# Side-chain requirements of a minibinder at an acidic protein surface

An aspartate, lying among other acidic residues on a helix, marks the centre of the site examined here. It belongs to the target, the Activator of Hsp90 ATPase homologue 1/2-like C-terminal domain-containing protein from Streptomyces.

Target sequence: MAEQIPPGTSTSHGDTHTVRFVVPLAHPEERVWLALTTPGGLRGWLAEAEVLQARLGGAVTLRWLNTKPATVVSGTVTAWDVERIVEYTVEVHGRMRFHIEPGGPPGSTVLRFTNEFRGTDDLRLDCLAGWHDHFTYLADFLDGRAADWAAWSRERWQDLRDRYEARDFGAT

Starting design, a 79-residue minibinder: MSVVDKLRFERFNINQEYMRGLKTPEEREELKSVAEDYYDKVEDALDDEELGLTSKDKRALRRLLKRAQELIDAIEAEM

Predicted structure:
Amino acid sequence: MAEQIPPGTSTSHGDTHTVRFVVPLAHPEERVWLALTTPGGLRGWLAEAEVLQARLGGAVTLRWLNTKPATVVSGTVTAWDVERIVEYTVEVHGRMRFHIEPGGPPGSTVLRFTNEFRGTDDLRLDCLAGWHDHFTYLADFLDGRAADWAAWSRERWQDLRDRYEARDFGAT
Amino acid sequence: MSVVDKLRFERFNINQEYMRGLKTPEEREELKSVAEDYYDKVEDALDDEELGLTSKDKRALRRLLKRAQELIDAIEAEM
């Protein structure tokens, strides 16, 4: 099993992009759910949840800690099915849908992720790299190693971005 | 940090500002100006013989020019 997150894919219809990841995680569904739906969980791999009303239609405000200036976005919880589905729909980043399924081995999970948003093709590539980087942090967080955002480095993100862009050219 | 890496970082920051959303004509004009200045900066780097750019570096910078133009066009479409 590779230590890296399987590469994401995307489809586009005009300036609307859908980015998808399938992330196998060696952790039970309950733990993955908490990582996606609590402020302590989200901060460990994705963003600081300045507001999170954990229910369908609840308010959510996320602050990204890996960029300067920090991006703050607000929106709502647009899907909520405990330990199975959560969806946050926010300004800028659009619709972020997480679907939790049992993995093959007992105590494992497959996380299916979709992000739908409007933007340039350049932003599509930025987002593929960004989600890939964050899902690497998710795997680490579940293993007990929360992200140290003060020490975040653009290098891995940039390498991922270059790889995704090269894939578009068919050179890989 | 190489010239190419610095310019990629600057581009990343401009894209993040674009993703934040441009709610007013003033915000659109401001970001468009930033993107245009960025375009000029990349173009200047391509023309600067003193930087000693490799062929690989020049290809990377040309891609940055293309992406900068795409962003300028996207901002203009919202104006």

All structures and binding effects described here are computed, and none has been measured.

The central aspartate is target D122, which the binder approaches with helices 1 and 3. Each candidate carries one or more mutations made in the best design so far and is ranked against it.

## 1. E70K

Binder E70, on helix 3, only grazes target T120. Predicted binding worsens sharply with E70K. The candidate cannot be placed on the target with confidence, and the starting design is kept. Reversing the charge may upset the electrostatic balance of helix 3, but so faint a contact does not explain the loss.

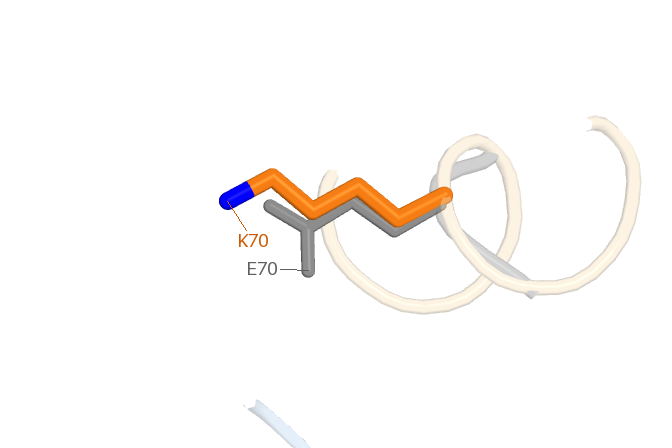
E70K overlaid on the earlier pose, with the old side chain gray and the new one orange; target residues, blue in other close-ups, are too distant to appear. The close-ups each come from a single predicted structure, whose polar contacts are dashed; only those that persist from model to model count as bonds in the text.

## 2. R11F

On helix 1, binder R11 forms salt bridges with target D122 and D126, despite lying near the positive charge of target R161. In the model, R11F appears highly unfavorable to binding. No reliable complex emerges, probably because a phenyl ring offers the carboxylates neither an opposite charge nor hydrogen bonds.

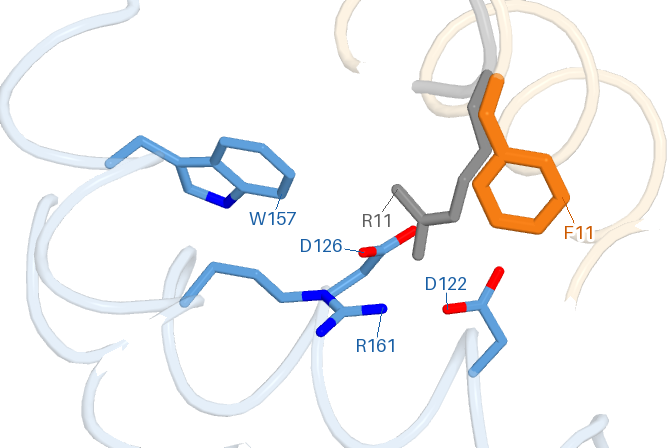
R11F overlaid on the earlier pose, beside target D122, D126, W157 and R161.

## 3. M1Y

The binder's first residue, M1, sits in a loop and brushes target R154. The computed effect of M1Y on binding is strongly unfavorable. The bound arrangement becomes uncertain. A rigid ring may be harder to accommodate than flexible methionine, although the marginal original contact gives little evidence for this.

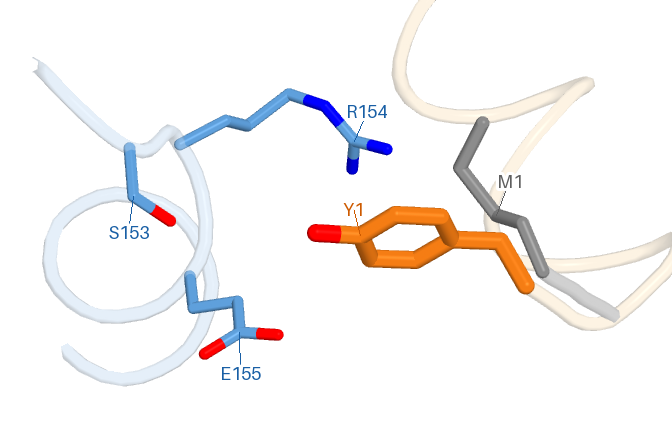
M1Y overlaid on the earlier pose, near target S153, R154 and E155.

## 4. D5E+R8H+F9K

These mutations all lie on binder helix 1, where D5 skims target R154, R8 rests against target Q158, and F9 lies against R154. According to the prediction, the D5E+R8H+F9K candidate binds far better than the starting design, and it becomes the best design so far.

Binder E5 still skims R154, H8 only brushes R154 and Q158, and K9 takes over the packing against R154. Elsewhere, binder F12 trades target T67 for R154, and binder R20 settles against target P69 and hydrogen bonds to its backbone. Binder Q16 loses its hydrogen bond to target T71, and binder M19 leaves target C127. The gain may reflect a reseating of the helix, but no single mutation can be credited.

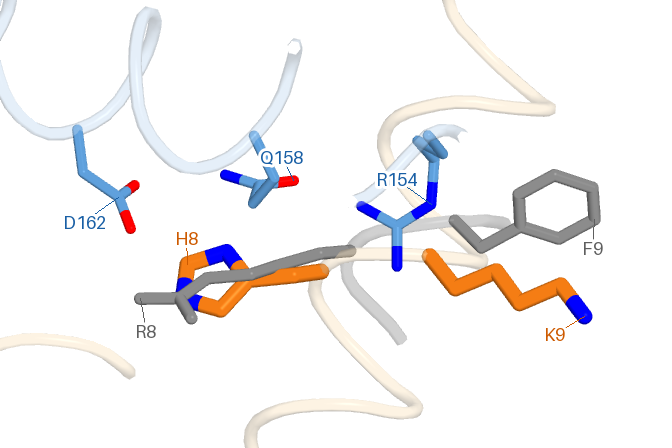
R8H and F9K with target R154, Q158 and D162.

## 5. E5K

The newly introduced binder E5 makes only glancing contact with target R154. Against the target, the E5K candidate is predicted to perform better than the best design so far, and K5 is carried forward. The lysine touches R154 just as lightly, so direct contacts do not account for the gain. A more positive binder may suit this largely acidic site at longer range.

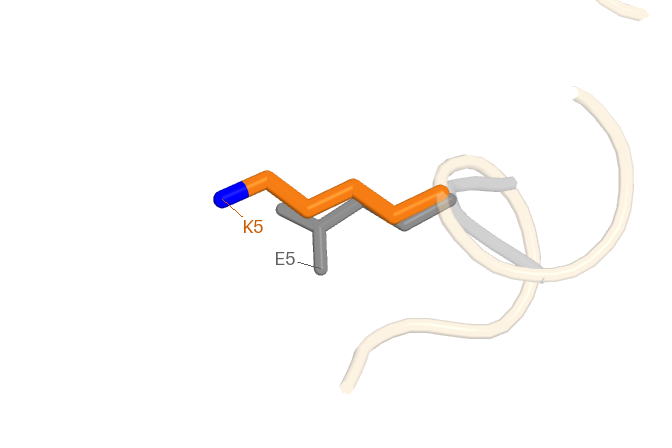
E5K, with no target residue near enough to be drawn.

## 6. R67E

From helix 3, binder R67 forms salt bridges with target D121, D122 and E165, lying against D122 and close to target R161. In terms of modelled binding, the R67E candidate is severely impaired. It has no dependable docked position. The likely cause is repulsion, since a carboxylate now faces the acidic cluster that the arginine complemented.

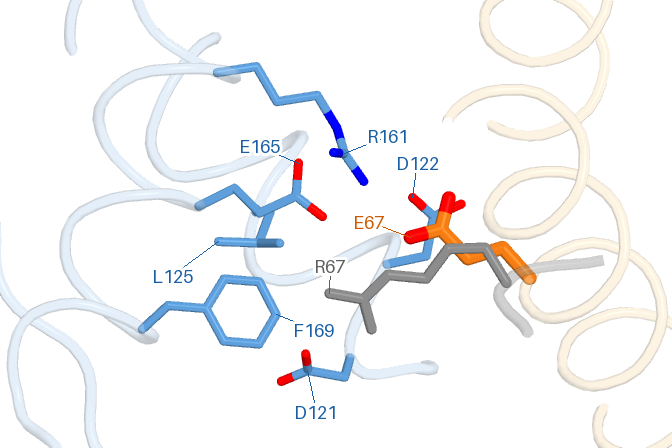
R67E among target D121, D122, L125, R161, E165 and F169.

## 7. N15T

Binder N15, on helix 1, hydrogen bonds to target D122 and D126 and leans on target L123. Computed binding worsens greatly with N15T. Threonine scarcely reaches either aspartate, and binder R20 also loses its packing against target T71. Polarity alone seems insufficient here: the asparagine amide extends further than the threonine hydroxyl and probably places its hydrogen bond donor where the carboxylates can use it.

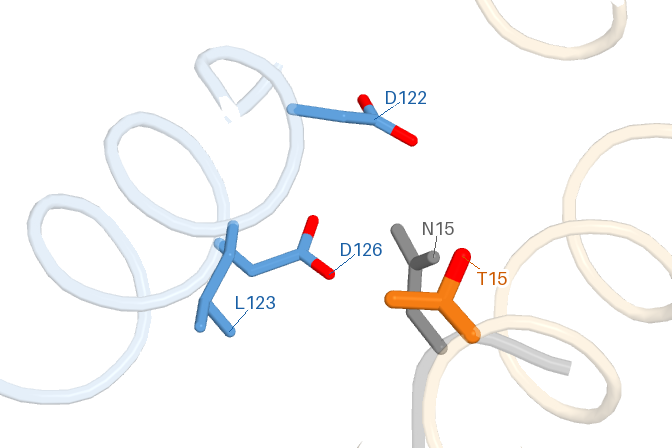
N15T facing target D122, L123 and D126.

## 8. L71S

Binder L71 lies on helix 3, in slight contact with target T120. Placed in the best design so far, L71S seems unfavorable to predicted binding. Serine makes no lasting contact with the target. Since leucine made little to begin with, the cost may partly arise within the binder, where serine offers less hydrophobic bulk and favors a helix less.

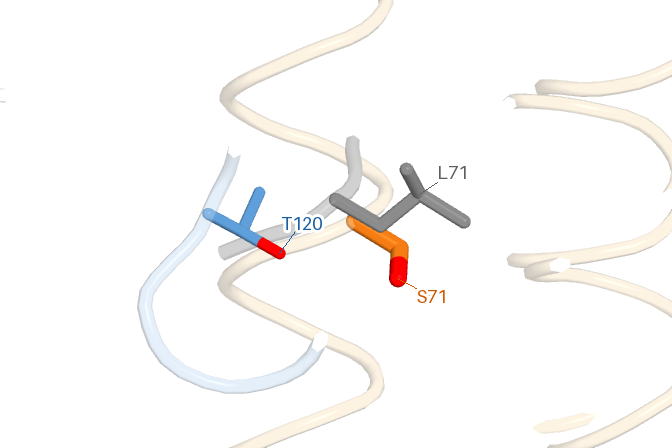
L71S beside target T120.

## 9. H8K

Binder H8, on helix 1, sits at the edge of contact with target R154 and Q158. The calculated effect of H8K on binding is favorable, and this candidate becomes the best design so far. K8 lies along Q158 and forms a salt bridge with target D162, while binder R20 gives up its packing on target T71. The new ion pair plausibly explains the gain, as lysine is longer than histidine and more reliably charged.

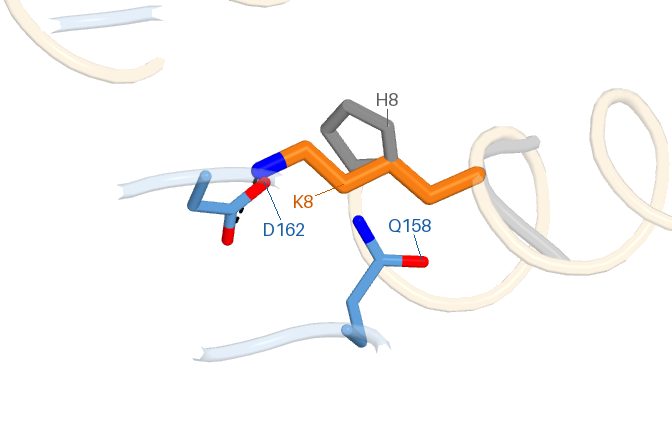
H8K with target Q158 and D162.

## 10. R20K

Binder R20 reaches from helix 1 to rest on target P69, hydrogen bonding to that residue's backbone and to target T71. The prediction is that the R20K candidate binds less well than the best design so far. Lysine merely brushes target P69, T71 and V92. Because the charge is conserved, the loss probably reflects the hydrogen bonds and broad packing surface of the guanidinium group.

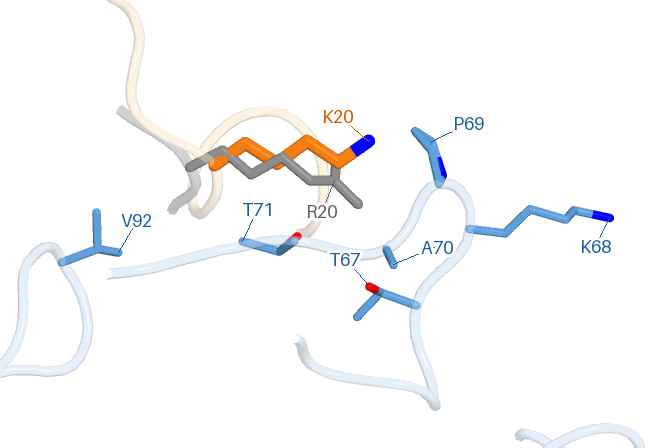
R20K beside target T67, K68, P69, A70, T71 and V92.

## 11. R11Y

Binder R11 now presses against target D122 as well as pairing with the charges of D122 and D126. Against the target, the R11Y candidate performs far worse in the model than the best design so far. No trustworthy binding mode results. A hydroxyl on the aromatic ring apparently cannot substitute for a positive charge.

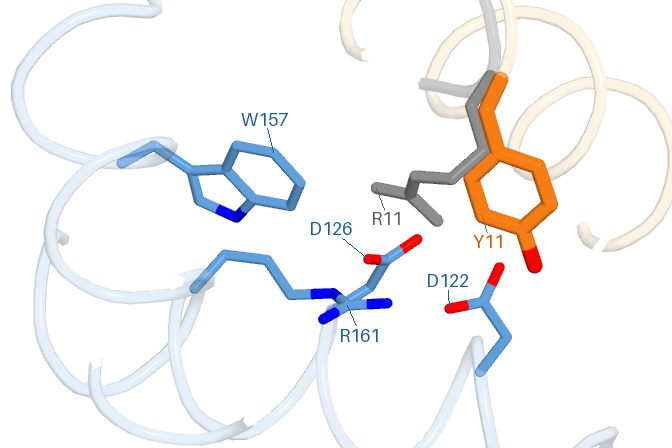
R11Y overlaid on the earlier pose, with target D122, D126, W157 and R161.

## 12. R11Q

Here binder R11, the salt-bridge partner of target D122 and D126, becomes a neutral, polar glutamine. The expected binding of the R11Q candidate is heavily impaired. Its placement on the target is again unresolved. Glutamine is flexible and can donate hydrogen bonds, so lost charge or reach explains the results at this position better than aromatic bulk does.

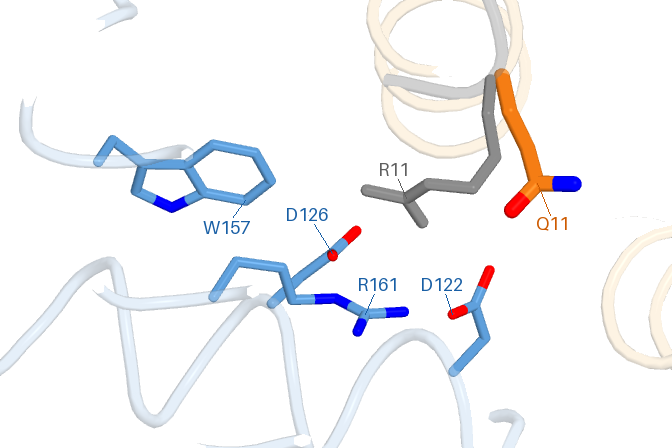
R11Q overlaid on the earlier pose, near target D122, D126, W157 and R161.

## 13. N15Y+M19Q+R20M

Along binder helix 1, N15 hydrogen bonds to target D122 and D126, M19 nestles against target V92, H93 and L123, and R20 engages target P69 and T71. Predicted binding falls steeply with N15Y+M19Q+R20M.

Y15 lies against D122 and hydrogen bonds to it but loses D126, while Q19 keeps V92 and L123 but loses H93. M20 only rests on T71, and binder R11 no longer packs against D122. A thinner hydrogen bond network is a plausible cause, though the loss cannot be divided among the mutations.

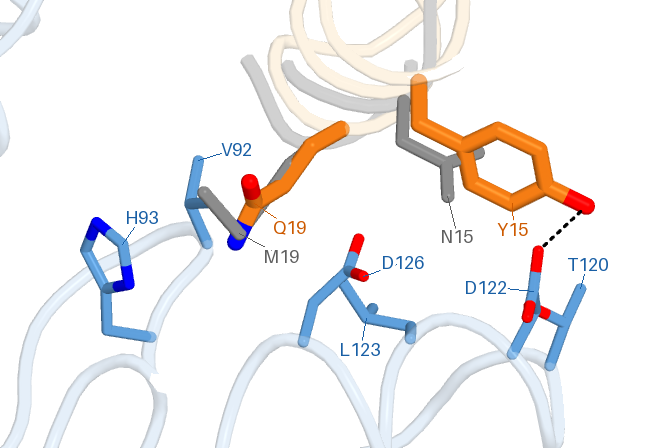
N15Y and M19Q with target V92, H93, T120, D122, L123 and D126.

## 14. F12I

The ring of binder F12, on helix 1, lies against target R154 and W157. Introduced into the best design so far, F12I appears very unfavorable to computed binding. Isoleucine still touches both residues, but binder K8 loses target Q158 and D162, and binder K9 loses R154. The flat ring may therefore seat this end of the helix in a way that a branched aliphatic side chain cannot.

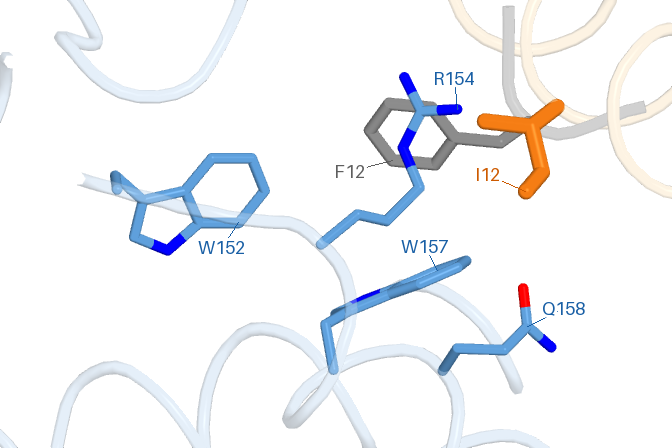
F12I among target W152, R154, W157 and Q158.

## 15. R11K+R20W+R63S

Binder R11 pairs with target D122 and D126, and binder R20 bonds to target P69 and T71. On helix 3, binder R63 rests against target E165 and F169 and forms a salt bridge with E165. The predicted net effect of R11K+R20W+R63S on binding is roughly null, and the mutations are not carried forward.

K11 keeps the packing and salt bridge with D122, still near target R161, but loses D126. W20 spreads over target T71, V73, V92 and H93, and S63 hydrogen bonds to E165. The tryptophan's packing may offset the lost salt bridges, or each mutation may be nearly neutral.

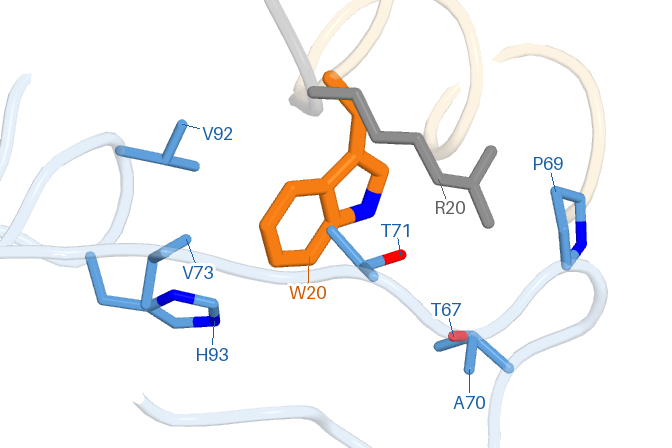
R20W with target T67, P69, A70, T71, V73, V92 and H93.

## 16. K9D+N15R+R20H

On binder helix 1, K9 lies against target R154, N15 bonds to target D122 and D126, and R20 bonds to target P69 and T71. According to the prediction, the K9D+N15R+R20H candidate binds far worse than the best design so far.

D9 forms a salt bridge with R154, and R15 forms one with D126 while touching target L123. However, position 15 loses D122, H20 retains only packing on P69, and binder Y18 leaves L123. The new ion pairs seem unable to repay the disturbed fit, although no individual mutation can be blamed.

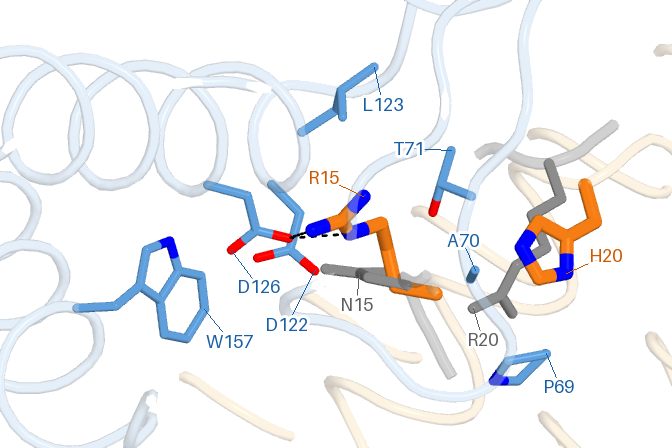
N15R and R20H with target P69, A70, T71, D122, L123, D126 and W157.

## The best design and what the target favors

The best design overall is candidate 9, which differs from the start by D5K+R8K+F9K. It is predicted to bind far better than the starting design, and its interface is modelled with confidence.

Final sequence: MSVVKKLKKERFNINQEYMRGLKTPEEREELKSVAEDYYDKVEDALDDEELGLTSKDKRALRRLLKRAQELIDAIEAEM

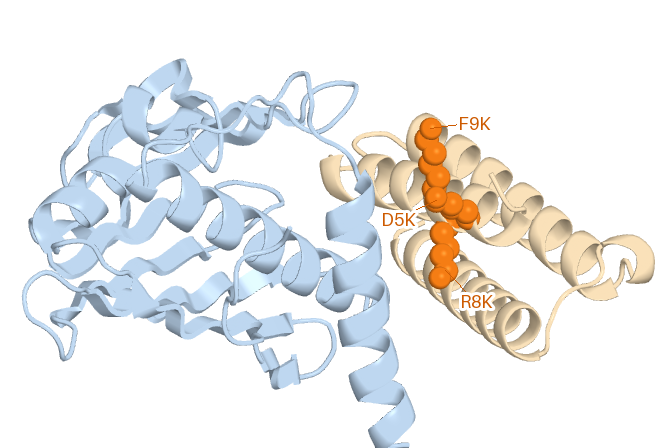
The final complex, with the target pale blue, the binder pale orange and the side chains that differ from the start as orange spheres.

The predictions favor a binder that meets the acidic cluster around target D122 with positive charge and well-placed hydrogen bond donors. This means arginine at binder positions 11 and 67 and asparagine at 15. Lysine at 11 is tolerated in the one combination tested. Lysine is also favored at binder position 8, where it reaches target D162, and at 5, while the contribution of K9 is not isolated.

Around this polar centre, the models favor phenylalanine at binder position 12, against target R154 and W157. Binder position 20 appears to suit a broad, flat group, either arginine or possibly tryptophan. Binder Y18 and M19 cover target L123, and binder R63 meets target E165 and F169, though none of these is tested alone.

The mutations to avoid, on these predictions, are neutral residues at binder position 11, an acid at 67, replacement of N15, isoleucine at 12 and lysine at 20. Binder M1, E70 and L71 are also best retained, since the mutation tried at each lowers predicted binding despite their slight contact with the target.